Target, a helix-turn-helix type 11 domain-containing protein from Halobacteria: MGSDTTPGRKPRVSDDEILQLFRDTDDPVLSTAEVTDELSIKRSATYKRLSSLRDDGRLYNKQIGGRNTVWWLSE

Starting design, an 80-residue minibinder: SLKERILKAMIKALQAKYIAKLLKEGAVLSKAYKKGLKKAGKAGRKAVKDANEIKFDAMLARLGKQYRAEVREAEIEVAQ

Folding the sequences together gives this model.
């Protein structure tokens, strides 16, 4: 049955799906650019989603400079 | 299995080591970037940003390579 409530449209990626990227990666961190590539959404949207997860205590981050931010699981 | 649990613990320690290195080196890069932006005029800002992107990418590539090499070493050690 899945997500057929809105024909032709998919819901946006869930928070759990985003967190799974961090569980599946070979590296301990992902940059905002790397997550953006995986999600195929705008970088600003990626940053907002990751910031929300950080605010919920699910991710840590560090801004290195400019638009270079790295993220990792708090667990 | 016991070997899988040992390897998982070793990898977790390697991840913590990697993150500590990243935070330490990232702090140096962040300070240099902020200083560079303050000293740059409008015409110089792009050069500062471009240099910072190159340094950031190089840092991630180098640390990632070190981490993956250490994971391979841990896998070999546990298999013995």
């Amino acid at each position: 049955m899945g997500s057929d409530t809105t024909p032709g449209r998919k819901p946006r990626v869930s928070d759990d799906e985003i967190l799974q990227l961090f569980r599946d990666t070979d590296d301990p961190v992902l940059s905002t650019a790397e997550v953006t590539d995986e999600l195929s959404i705008k970088r600003s949207a990626t940053y907002k989603r990751l910031s929300s997860l950080r605010d919920d205590g699910r991710l840590y981050n560090k801004q290195i400079g400019g638009r270079n931010t790295v993220w990792w699981l708090s667990e | 299995s016991l070997k899988e649990r040992i390897l998982k613990a070793m990898i977790k320690a390697l991840q913590a080591k990697y993150i500590a290195k990243l935070l330490k080196e990232g702090a140096v890069l962040s300070k240099a970037y902020k200083k560079g932006l303050k000293k740059a005029g409008k015409a110089g800002r792009k050069a500062v940003k471009d240099a910072n992107e190159i340094k950031f990418d190089a840092m991630l590539a180098r640390l990632g390579k070190q981490y993956r090499a250490e994971v391979r070493e841990a896998e070999i050690e546990v298999a013995q």

The site combines a largely hydrophobic strand surface, formed by target I64, V70 and W72, with the loops around target P28 and G66. Binder helix 1 lies across target P28, V29 and the strands. Helix 2 sets F56 and L60 against target V70, while its Y67 and R68 meet the acidic target D27. All structures, and every gain, loss or lack of effect described here, are computed rather than measured. Each candidate is compared with the parent sequence, the best design up to that point.

## Candidate 1: K49D

With K49D, in binder helix 2, predicted affinity is higher. The lysine has no stable target contact, whereas the aspartate just grazes target R67. Exchanging a positive charge for a negative one near an arginine probably improves the local electrostatics, even without a salt bridge. The substitution is carried forward.

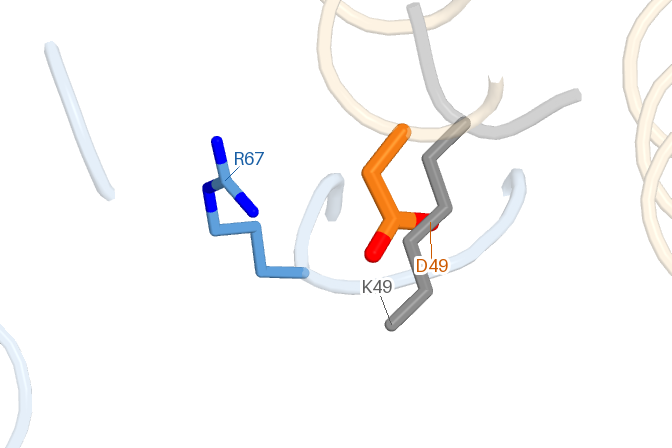
K49D beside target R67, with the old side chain in gray, the new one in orange and the target residue in blue. In every panel, a dashed line is a polar contact in that particular model; a bond that most other predictions lack is treated as absent in the text.

## Candidate 2: Q15I

Q15I, in helix 1, is predicted to be harmless but brings no gain. Both side chains rest against target P28, whose ring can meet either kind of residue. Elsewhere, binder L60 gains contact with target V70 while binder I19 loses target V29. The parent sequence is retained.

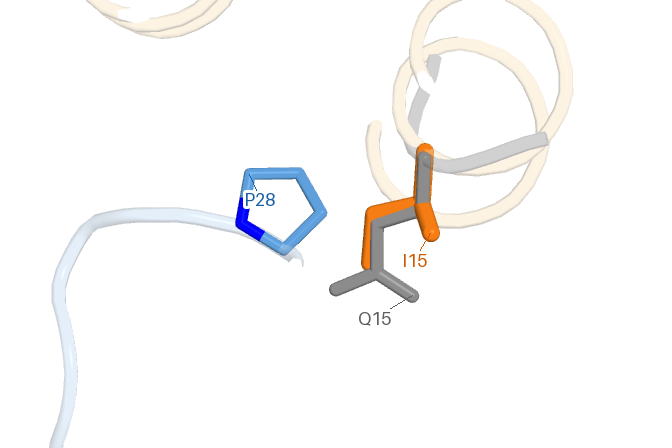
Q15I with target P28.

## Candidate 3: I19L

The helix 1 substitution I19L is predicted to be tolerated, and the parent sequence stands. Isoleucine touches target V29 and W72; leucine keeps only W72, while binder L60 picks up target V70. A hydrophobic side chain of the same size appears adequate despite its different branching.

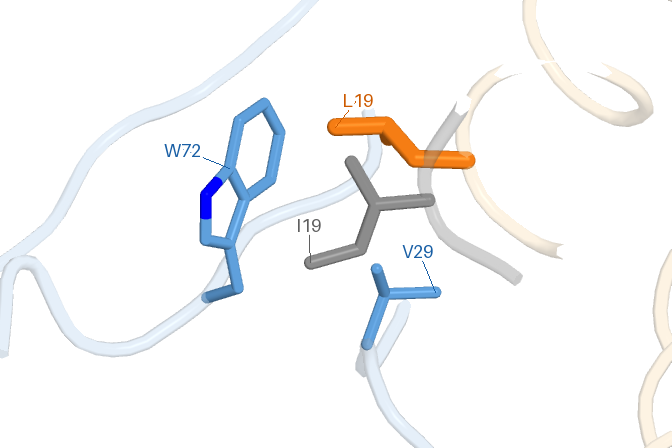
I19L with target V29 and W72.

## Candidate 4: I19E

At the same position, I19E is predicted to be severely damaging and is not kept. Glutamate still reaches target W72 but not V29. Binder Y18 also loses target V29, and the salt bridge from binder E53 to target R67 disappears. Since leucine gives up V29 without penalty, the likelier cause is a charge placed against a hydrophobic surface, together with these wider losses.

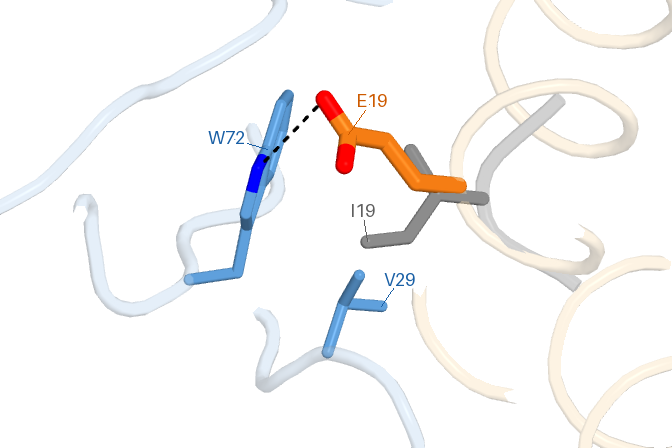
I19E with target V29 and W72.

## Candidate 5: R68K

R68K, in helix 2, leaves predicted affinity about the same. Lysine preserves the salt bridge to target D27 and also lies against target D26, so either basic residue seems to suit this acidic loop. Binder Y67 loses target D27, and binder L60 gains target V70. The parent sequence keeps arginine.

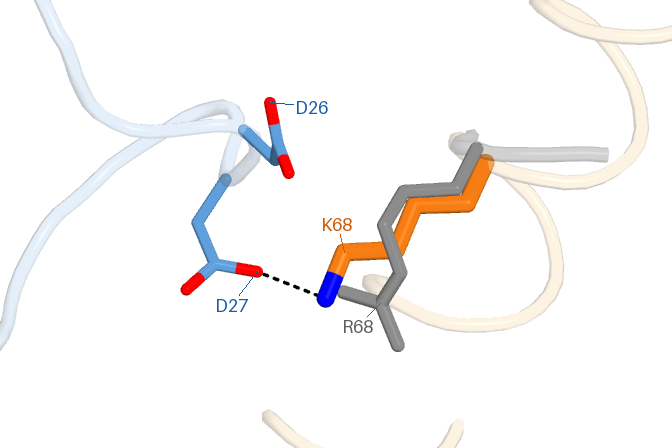
R68K with target D26 and D27.

## Candidate 6: N52T

The candidate carrying N52T, in helix 2, comes out ahead in the prediction. Asparagine brushes target G65 and N68, and threonine brushes only N68, so its own contacts do not explain the gain. Binder E53 now meets target N68 and binder L60 meets target V70, although binder I19 loses target V29. Threonine may let helix 2 settle more favorably, but the L60 contact also appears in neutral candidates and is unlikely to suffice alone. N52T joins K49D in the parent sequence.

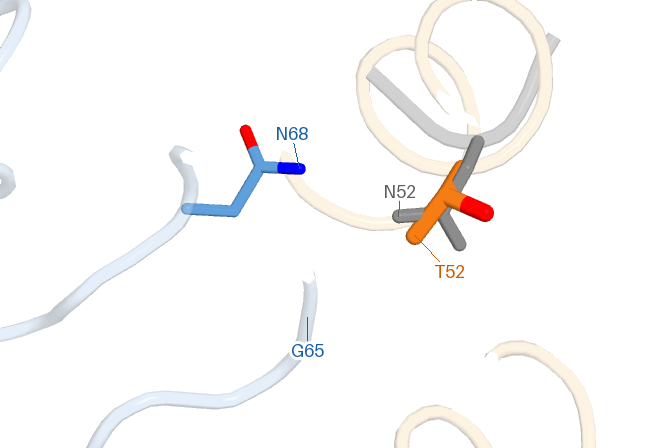
N52T with target G65 and N68.

## Candidate 7: L22I

With L22I, in helix 1, the design is expected to be a stronger binder. Isoleucine retains leucine's contacts with target V29 and V70 and adds target P28. Branching closer to the backbone may fit this nonpolar junction of loop and strand better.

Elsewhere, binder Q15 gains a hydrogen bond to the backbone of target P28, binder L23 reaches target W72, and binder Y67 reaches target D26, while binder Y18 loses target V29. L22I is carried forward with K49D and N52T.

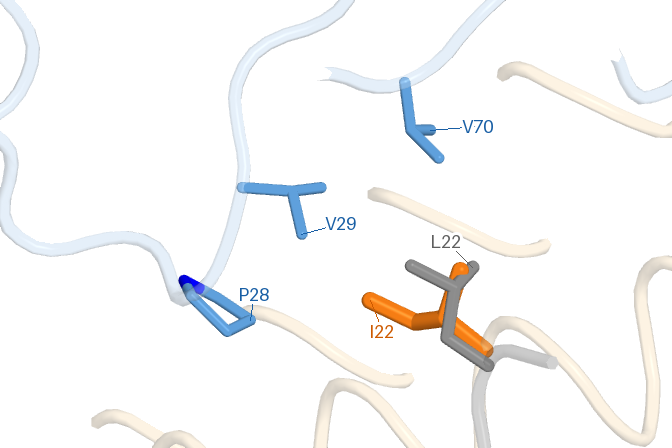
L22I with target P28, V29 and V70.

## Candidate 8: Q15H

Q15H, in helix 1, comes out level with the parent sequence in the prediction and is not adopted. Like glutamine, histidine lies against target P28 and donates a hydrogen bond to its backbone. The ring also touches target W72, with no evident benefit.

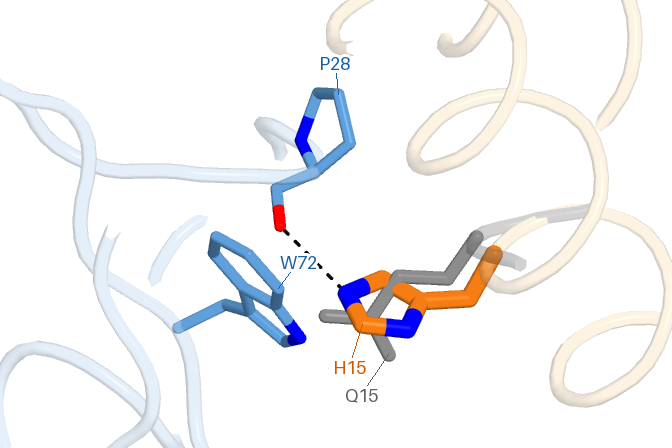
Q15H with target P28 and W72.

## Candidate 9: R68Y

In helix 2, R68Y is predicted to be tolerated. Tyrosine stays against target D26 but gives up the salt bridge to target D27, while binder K12 gains a hydrogen bond to the backbone of target E75. The bridge may contribute little, or the new bond may offset its loss. The parent sequence is unchanged.

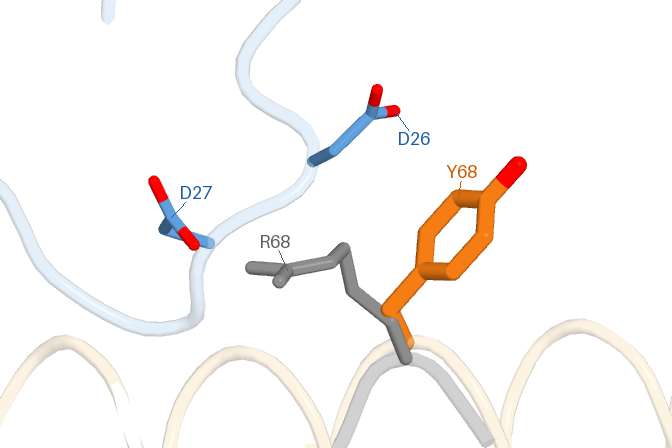
R68Y with target D26 and D27.

## Candidate 10: I19F

With I19F, in helix 1, the design is expected to be a much weaker binder. Phenylalanine touches target V29 and W72 as isoleucine does, but binder Q15 and Y18 both lose target P28, including the hydrogen bond from Q15. The larger ring probably wedges this part of the helix away from the loop, suggesting that size matters here as well as hydrophobicity. The substitution is discarded.

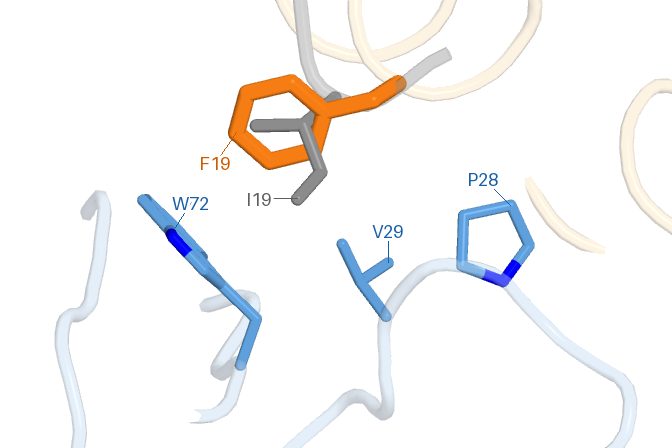
I19F with target P28, V29 and W72.

## Candidate 11: L23F

L23F, one turn further along helix 1, is predicted to be harmless. Phenylalanine keeps leucine's contacts with target K62 and W72, so this position appears to have room for a ring. Binder I22 loses target P28 and binder Y33 loses its hydrogen bond to the backbone of target G66, at no clear net cost. Leucine remains in the parent sequence.

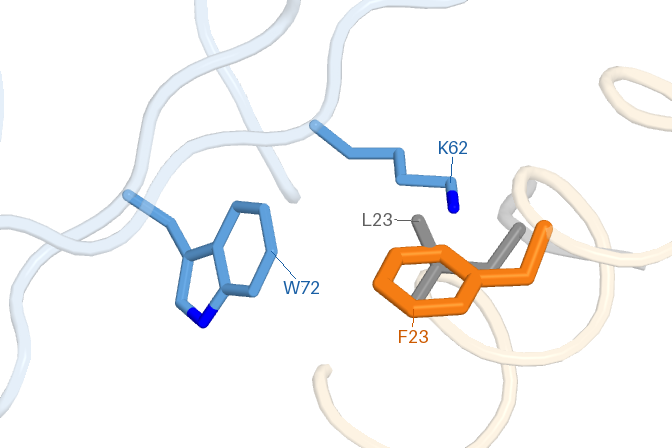
L23F with target K62 and W72.

## Candidate 12: Y67F

Predicted affinity is essentially unchanged by Y67F, in helix 2. Both rings lie along target D26, D27 and P28, which suggests that the tyrosine hydroxyl adds little. The substitution is not carried forward.

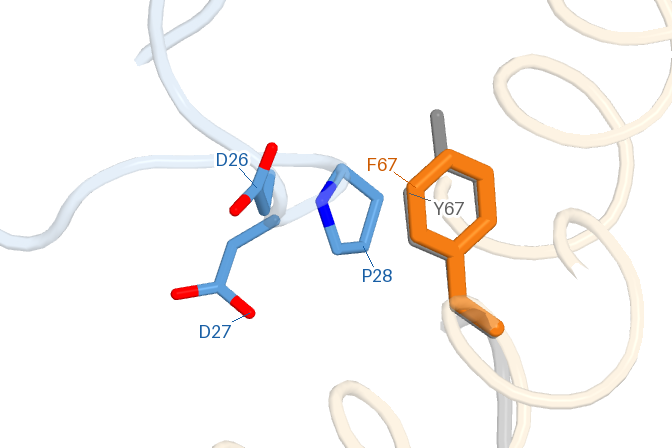
Y67F with target D26, D27 and P28.

## Candidate 13: Q15R

The helix 1 substitution Q15R is predicted to be neutral. Arginine remains against target P28 but lacks glutamine's hydrogen bond to its backbone. As with isoleucine and histidine, contact with the proline survives, and the hydrogen bond appears dispensable. The parent sequence keeps glutamine.

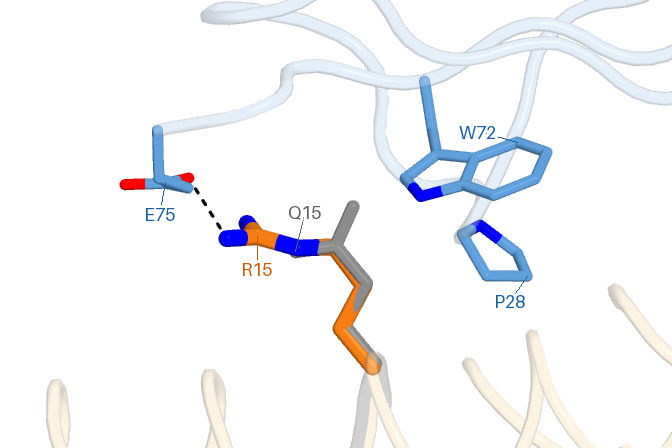
Q15R with target P28, W72 and E75.

## Candidate 14: Y33R

Y33R, in helix 1, comes out neither ahead nor behind in the prediction. Tyrosine covers target G65 and G66 and hydrogen bonds to the G66 backbone; arginine touches only G65. Binder I22 loses target P28 and binder F56 loses target T69, while binder K12 gains a hydrogen bond to the backbone of target E75. The contacts do not readily explain why these losses cost so little. The parent sequence stands.

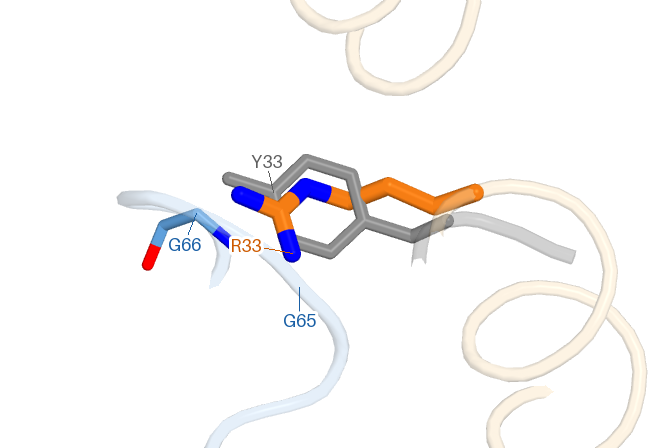
Y33R with target G65 and G66.

## Candidate 15: K12V

In helix 1, K12V is predicted to be tolerated, though it is not adopted. Lysine forms a salt bridge with target E75, whereas valine has no lasting target contact. Ion pairs exposed to water often contribute little, which may be the case here.

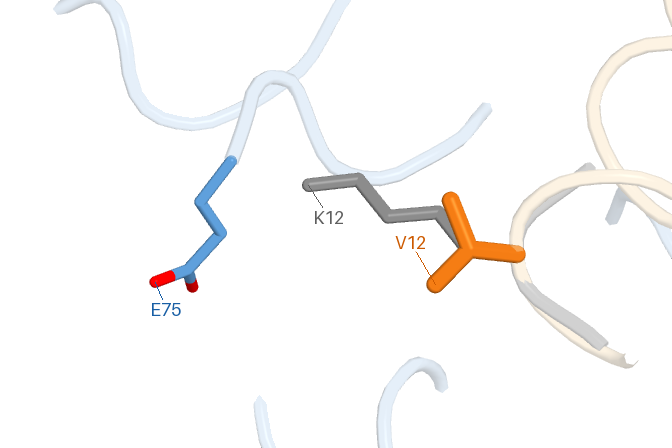
K12V with target E75.

## Candidate 16: Y67M

Y67M, in helix 2, has little effect on predicted affinity. Methionine keeps target D27 and P28 but loses target D26. Binder Q15 loses both its contact and its hydrogen bond with target P28, while binder I19 comes into contact with that proline. A flexible nonpolar chain seems able to stand in for the ring. The parent sequence is retained.

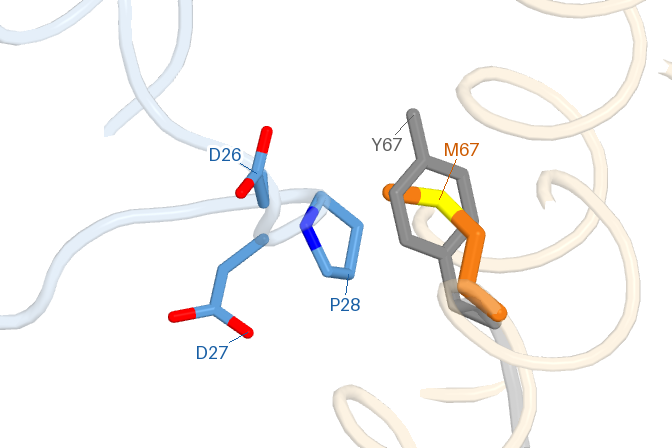
Y67M with target D26, D27 and P28.

## Final design

The best design combines L22I, K49D and N52T. It comes out far ahead of the starting design in the prediction, and its interface is modelled with confidence.

Final sequence: SLKERILKAMIKALQAKYIAKILKEGAVLSKAYKKGLKKAGKAGRKAVDDATEIKFDAMLARLGKQYRAEVREAEIEVAQ

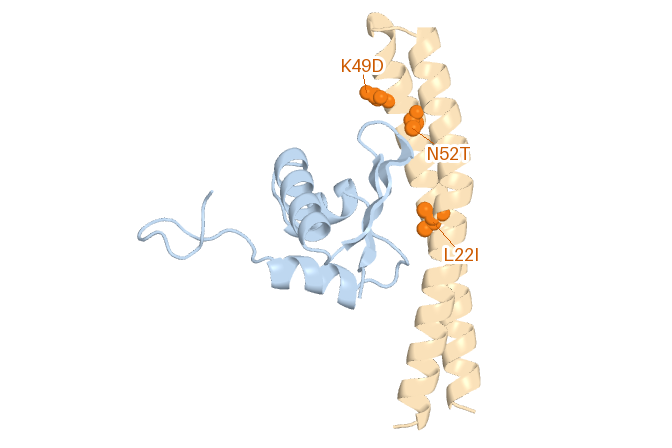
The whole final complex, with the target in pale blue, the binder in pale orange and the side chains that differ from the start as orange spheres.

## What the predictions favor

The predictions favor a closely fitted hydrophobic face on helix 1, with binder positions 19, 22 and 23 covering target P28, V29, V70 and W72. Isoleucine is preferred over leucine at 22, either serves at 19, and 23 accepts leucine or phenylalanine. Binder Y18, L29, F56 and L60 extend this surface in the model, although none is varied here.

On helix 2, aspartate is favored over lysine at binder position 49, and threonine over asparagine at 52. The first preference fits the basic character of this part of the target: binder D50 and E53 form salt bridges with target R67, and E53 also pairs with target R43. Binder position 67 accepts an aromatic ring or methionine against target D27 and P28, while binder positions 12, 15, 33 and 68 tolerate the replacements tried without benefiting from them.

The clearest things to avoid are a negative charge or a bulky ring at binder position 19, where the predictions favor a medium-sized aliphatic side chain against target W72.